Scientist: The target is the penicillinase repressor from Bacillota: MKKLTRLPDTELEVMKVVWQKGSGMSTSEIKQELDNQRTWNVSALQTLLNRLIDRGFLTSYKKGKNKLYDIVIEQKEYLAFENGSFLKKINENSVTKLVASLYHSHCITKKDLKELAEFIEKSTEGDENV

The starting nanobody, numbered sequentially, is: EVQVVESGGGLVQPGGSLRLSCAASGFTFSSSNYRLAWYRQAPGNQHERVAIILSDGSTKYPDSVKGRFTISRDNAKNTGYLQMNSLKSEDTAVYYCARGYLDRDDGELYLYWGQGTQVTVSS

This is the structural model for those sequences.
């Protein structure tokens, strides 16, 4: 069992490229994509990839002479975790409190609440009462 | 506590089939609450993902096994499966099940690996 943690920003930057391009990338391919944003040192990138393996986000394997990386935690799984951590940390694990806060701060509208209510009604059809 | 155990490995001839199982205990969730992936580690220390089924039921396979391997799950039994057909000698590896779980109560993301099951493809 491994409990996953929020990634440091630089490691998340690497994971975003890997999630966008998919499993089976080499270090050089990852670097090529990262270099589109800013120049990366290959030795520093290798260190970050090793940390991502240690954290449980990637695995690696050899294919011929190349070391390739496979995704362990998919992007939508990490985003669900990150959103849940935000709710726990700020809003006491309460979706209702988050929505209320967004509404009272004028970030969402009554129209948005009506749409959410329709989504909730549709999504809970056939579910057991909890 | 959550336990993940693989089974169904063994010795098989090239062209043969095996069905691996990944049993979990200590969970209570539907198929929409978790995902399942299979990895293999061949001699020479490589972990390659060979199948994933996500919480929404979508699946992915690398080209090396596409069309030969099928991942599935049975939520009533808390068990996932990997059907492996048309096995080749290069499929020889220890196969590991990995299950991700986002705990609704604490909001934490957990990853559970089994201990592995050996698959050997040789004549």
């Amino acid at each position: 069992m491994k409990k996953l943690t929020r990634l440091p920003d630089t490691e998340l930057e690497v994971m975003k490229v890997v999630w966008q391009k998919g499993s089976g990338m080499s270090t050089s391919e990852i670097k090529q994509e990262l270099d589109n944003q800013r120049t990366w040192n290959v030795s520093a990138l290798q260190t970050l990839l090793n940390r991502l393996i240690d954290r449980g986000f990637l695995t690696s394997y050899k294919k011929g002479k190349n070391k390739l990386y496979d995704i362990v935690i998919e992007q939508k799984e990490y985003l669900a975790f990150e959103n849940g951590s935000f709710l726990k940390k700020i809003n006491e694990n309460s979706v209702t409190k988050l929505v209320a806060s967004l509404y009272h701060s004028h970030c969402i509208t009554k129209k948005d609440l009506k749409e959410l209510a329709e989504f909730i009604e549709k999504s809970t059809e056939g579910d057991e009462n909890v | 506590e959550v336990q993940v155990v693989e089974s169904g490995g063994g010795l098989v001839q090239p062209g043969g089939s095996l069905r691996l199982s990944c049993a979990a205990s200590g969970f209570t969730f539907s198929s929409s609450n978790y995902r399942l992936a299979w990895y293999r580690q061949a001699p020479g220390n490589q972990h390659e993902r060979v199948a994933i089924i996500l919480s929404d039921g979508s699946t992915k396979y690398p080209d090396s096994v596409k069309g030969r391997f099928t991942i599935s799950r049975d939520n009533a039994k808390n068990t996932g499966y990997l059907q492996m057909n048309s096995l080749k000698s290069e499929d020889t590896a220890v196969y590991y099940c990995a299950r991700g779980y986002l705990d609704r109560d604490d909001g934490e993301l957990y990853l559970y690996w089994g201990q592995g099951t050996q698959v050997t493809v040789s004549s």

All structures and binding changes here are computed predictions, not observations.

What happens to binding when the binder carries Arg35 to Ile, in CDR1?

Colleague: It probably deteriorates sharply. Arg35 forms a salt bridge with target Glu77 and hydrogen-bonds to the backbone of target Val72. An isoleucine side chain can do neither, and no reliable pose emerges.

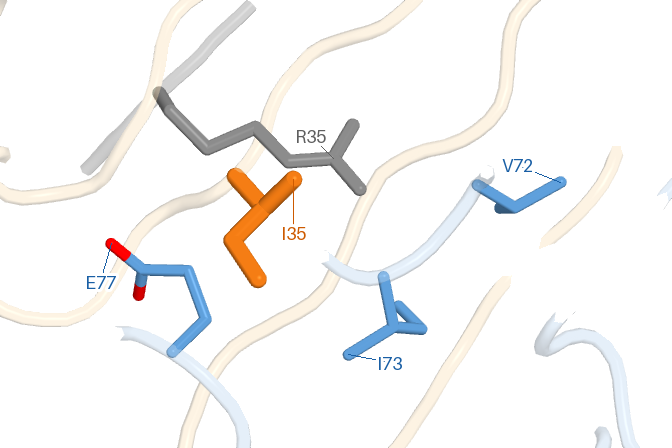
Arg35 to Ile, with the old side chain gray, the new one orange, and target Val72, Ile73 and Glu77 blue. These views use one predicted model apiece and draw its polar contacts as dashes; the text counts only contacts that most of the models share.

Scientist: Does Arg35 to Val improve binding, or is it a liability?

Colleague: It's predicted to be a serious liability, and the binder's placement is uncertain. Valine presumably gives up arginine's polar contacts and is too short to compensate.

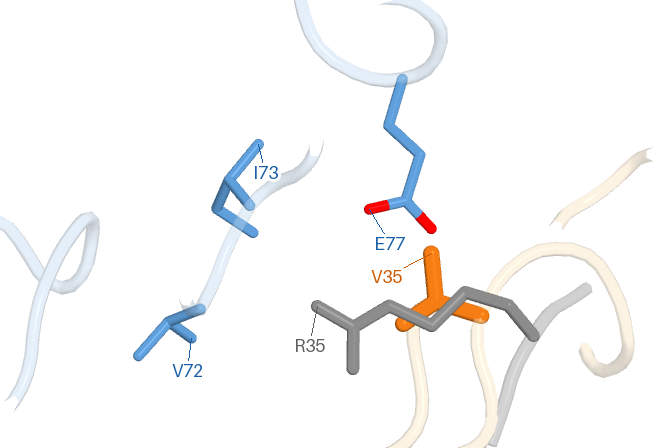
Arg35 to Val, overlaid on the baseline pose beside target Val72, Ile73 and Glu77.

Scientist: For Gly107 to Arg, in CDR3, which way does binding move?

Colleague: Steeply downward, in the prediction. Gly107 only grazes target Phe81, Gly84 and Ser85. The loop may need glycine's small size or flexibility, though without a dependable pose that is inference.

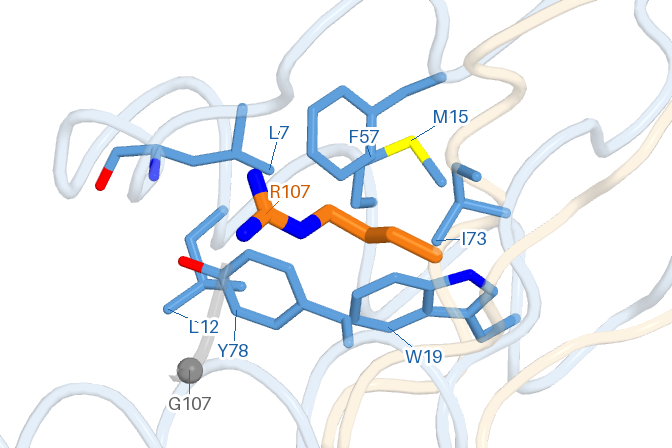
Gly107 to Arg, overlaid on the baseline pose, with target residues including Trp19, Phe57 and Tyr78.

Scientist: Does binding survive Leu109 to Trp, also in CDR3?

Colleague: Yes, it's modelled as about level. Tryptophan keeps the backbone hydrogen bond to target Leu4 and the packing against Leu4, Ile73 and Phe81, and adds Glu77. Binder Leu102 and Leu111 lose some packing, perhaps offsetting that. The starting design remains the baseline.

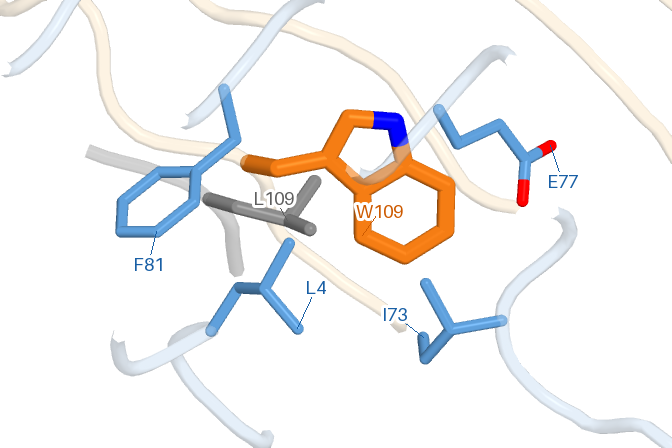
Leu109 to Trp, with target Leu4, Ile73, Glu77 and Phe81.

Scientist: Would the binder lose grip with Leu111 to Met, further along CDR3?

Colleague: Yes, its predicted grip loosens. Leu111 pairs backbones with target Lys2 and rests against Val72 and Ile73. The variant can't be placed confidently; flexible methionine may fit that hydrophobic patch less snugly.

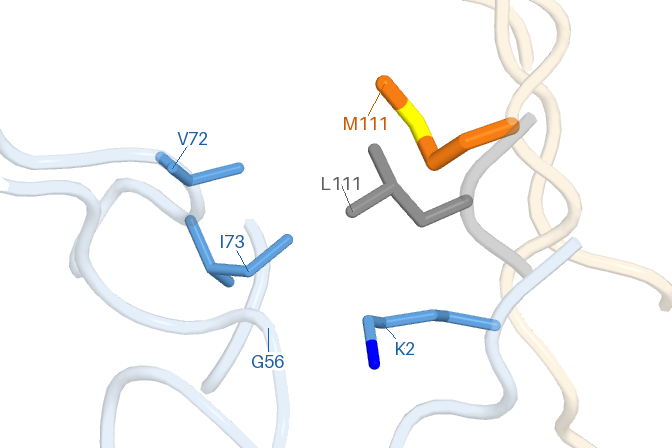
Leu111 to Met, with target Lys2, Val72 and Ile73.

Scientist: True or false: Asp106 to Glu, in CDR3, boosts affinity.

Colleague: False; computed affinity goes down, and the pose is unresolved. Asp106 bonds to target Lys88 through its backbone, which glutamate also has, so that contact doesn't explain the loss.

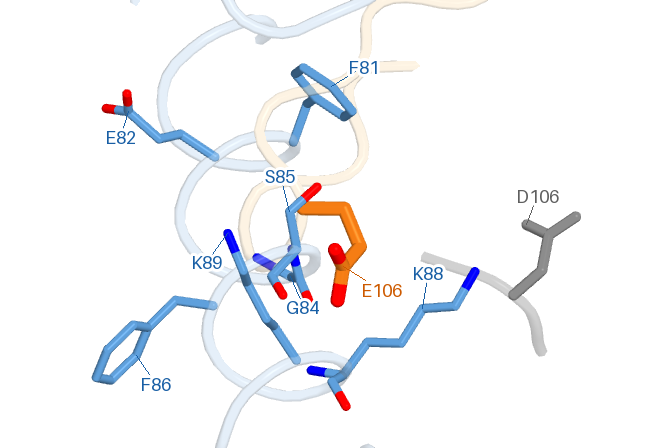
Asp106 to Glu, overlaid on the baseline pose near target Phe81, Ser85 and Lys88.

Scientist: What happens with Arg35 to Tyr?

Colleague: Binding probably deteriorates badly. Tyrosine can't replace the salt bridge to target Glu77, and there is no trustworthy pose to show its ring offering anything in return.

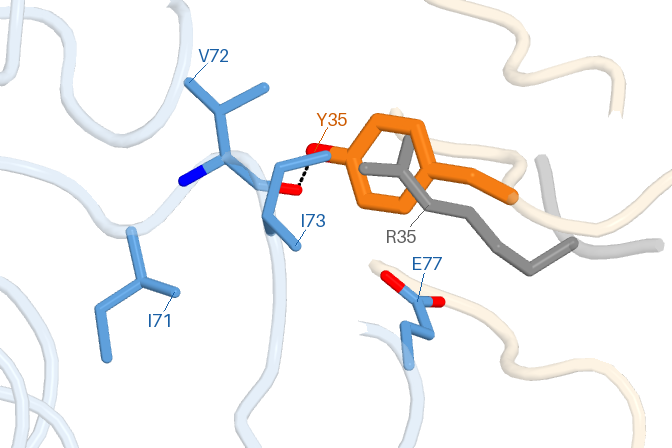
Arg35 to Tyr, with target Ile71, Val72, Ile73 and Glu77.

Scientist: Is Arg35 to Trp an improvement or a liability?

Colleague: It greatly improves predicted binding and becomes the baseline. Arginine's salt bridge goes, but tryptophan lies against target Ile73 and Glu77, while binder Ser55 gains hydrogen bonds to Glu77. Elsewhere, binder Asn45 gains a bond to target Lys62, and binder Glu108 loses its salt bridge to target Lys88. Since isoleucine, valine and tyrosine fare poorly, the broad indole's fit seems to matter more than hydrophobicity or aromaticity alone.

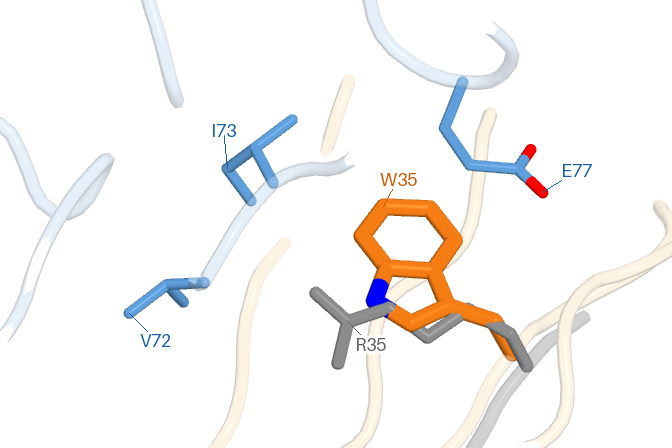
Arg35 to Trp, with target Val72, Ile73 and Glu77.

Scientist: On that baseline, which direction does Ile52 to Val, in CDR2, take binding?

Colleague: Upward, by the prediction, so it is kept. Both residues merely brush target Glu74, and the contacts don't reveal why the smaller one helps.

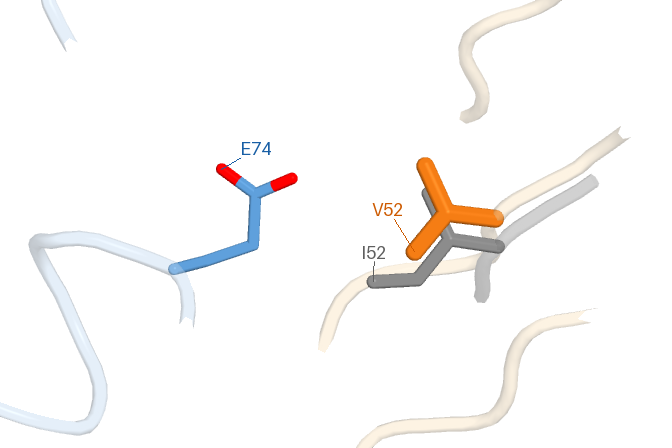
Ile52 to Val, with target Glu74.

Scientist: Does binding come through Leu109 to Phe intact?

Colleague: No, it's expected to weaken greatly. Leucine nestles against target Leu4 and Phe81, whereas phenylalanine yields no convincing pose. Bulk alone is a doubtful explanation, because tryptophan is tolerated here, albeit on the starting design.

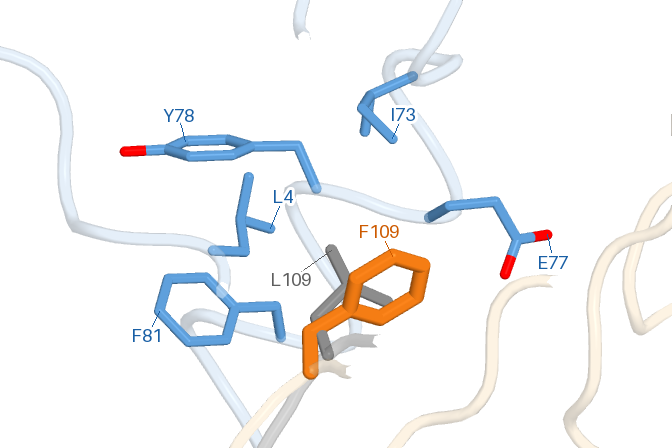
Leu109 to Phe, with target Leu4, Tyr78 and Phe81.

Scientist: Would Tyr112 to Val, in CDR3, loosen the grip?

Colleague: No, the modelled grip tightens, and valine joins the baseline. Either residue sits against target Met1, but binder Trp35 now reaches target Glu74, and binder Leu109 reaches target Glu77 and Tyr78. Some framework hydrogen bonds go. The smaller residue may let the loops settle closer to the target's helix.

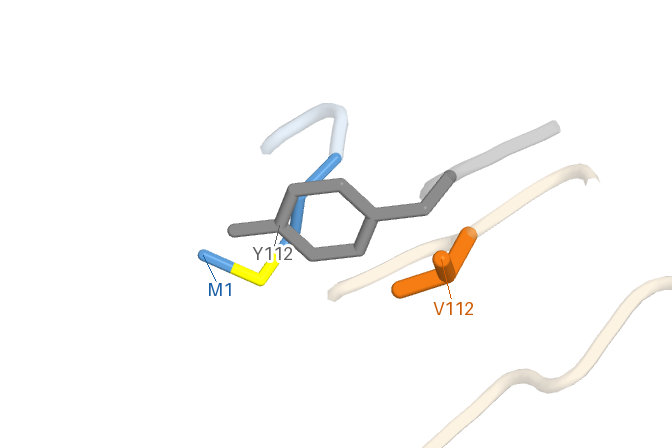
Tyr112 to Val, with target Met1.

Scientist: True or false: Leu111 to Ile raises affinity.

Colleague: False; predicted affinity falls. The backbone bond holds and target Val72 stays covered, but packing shifts from target Ile73 to Lys2 and Leu4. Binder Trp35 and Leu109 also lose contacts, so branching nearer the backbone may unsettle the loop.

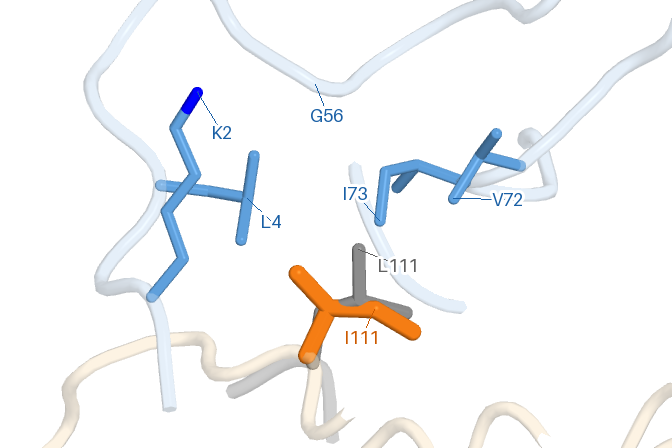
Leu111 to Ile, with target Lys2, Leu4, Val72 and Ile73.

Scientist: What does Ser55 to Lys, in CDR2, do to binding?

Colleague: It probably deteriorates severely. Serine hydrogen-bonds to target Glu77, which lysine hardly contacts despite its opposite charge. A short, well-placed hydroxyl appears more useful here than a long, positive side chain.

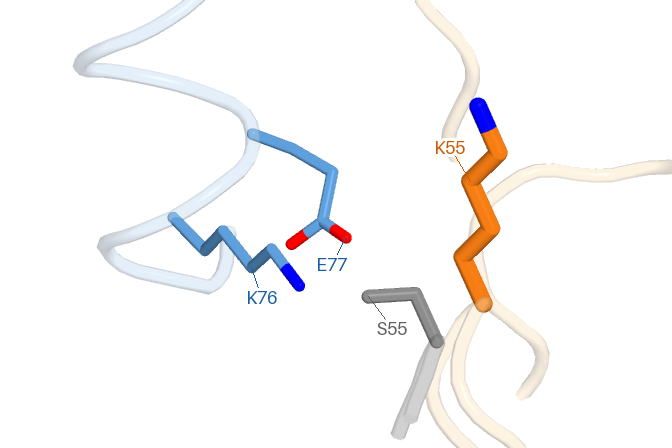
Ser55 to Lys, with target Lys76 and Glu77.

Scientist: Does Tyr101 to Arg, in CDR3, help or hurt?

Colleague: It's a major predicted liability. Tyrosine only skims target Met1, and arginine finds no lasting contact. So small a loss hardly explains the outcome; the ring may support the loop's own shape.

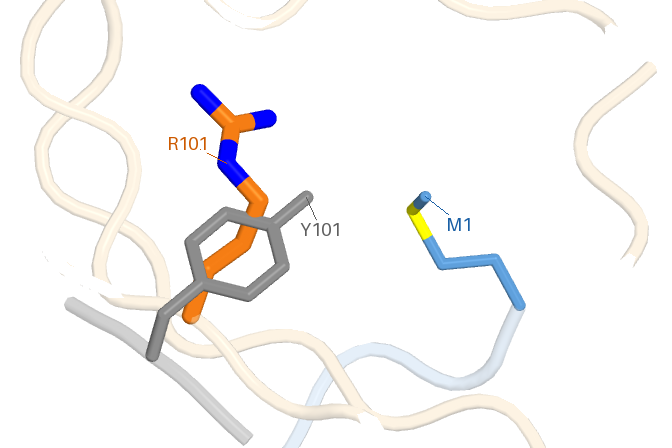
Tyr101 to Arg, with target Met1.

Scientist: Which way does binding go with Leu111 to Phe?

Colleague: Far downward, as computed. Phenylalanine retains leucine's contacts with target Lys2, Val72 and Ile73. Yet despite new polar contacts elsewhere, binder Trp35 leaves target Glu74, and binder Leu109 leaves target Glu77 and Tyr78. The ring may fit at its neighbours' expense.

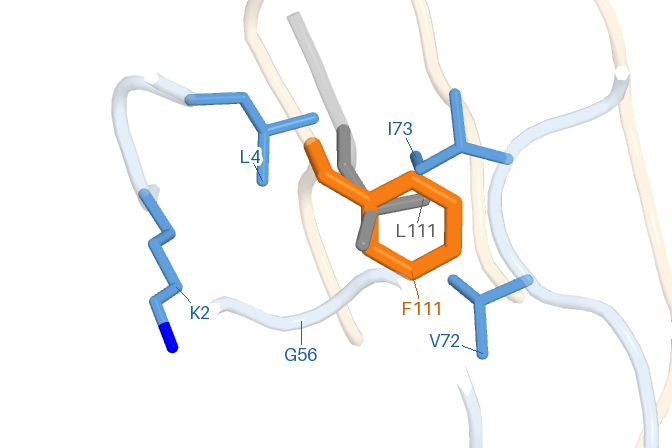
Leu111 to Phe, with target Lys2, Val72 and Ile73.

Scientist: Does binding survive Leu109 to Val intact?

Colleague: No, it's predicted to weaken drastically. Valine keeps the contacts with target Leu4 and Phe81 but loses Glu77 and Tyr78, probably because it is too short to span that surface.

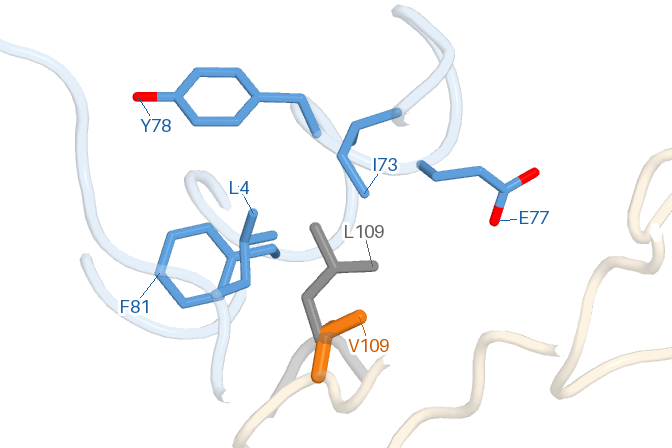
Leu109 to Val, with target Leu4, Glu77, Tyr78 and Phe81.

Scientist: Which candidate is best overall?

Colleague: The one combining Arg35 to Trp, Ile52 to Val and Tyr112 to Val. It has a confidently modelled interface and is predicted to bind far better than the start.

Its sequence is: EVQVVESGGGLVQPGGSLRLSCAASGFTFSSSNYWLAWYRQAPGNQHERVAVILSDGSTKYPDSVKGRFTISRDNAKNTGYLQMNSLKSEDTAVYYCARGYLDRDDGELYLVWGQGTQVTVSS

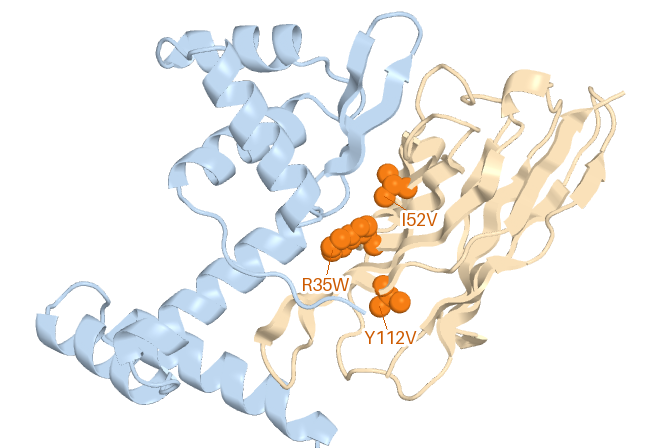
The final complex, with the target pale blue, the binder pale orange and the changed side chains as orange spheres.

Scientist: So what does this target want from a binder?

Colleague: The predictions favor tryptophan at binder position 35, covering target Val72, Ile73, Glu74 and Glu77, and a small hydrogen-bonding serine at 55 to engage Glu77. In CDR3, they favor leucines at 109 and 111, which pair backbones with target Leu4 and Lys2 while their side chains cover the helix around Phe81 and the Val72–Ile73 patch. Compact valines are preferred at binder positions 52 and 112. The framework contributes too, with Tyr39 and Trp113 against target Val72, and Asn45 through Arg49 along the target's strands.

They disfavor isoleucine, valine or tyrosine at binder position 35, lysine at 55, arginine at 101 or 107, and glutamate at 106. Even hydrophobic swaps can be costly: phenylalanine or valine at 109, and methionine, isoleucine or phenylalanine at 111. This surface appears to reward a particular side-chain shape more than added bulk or complementary charge.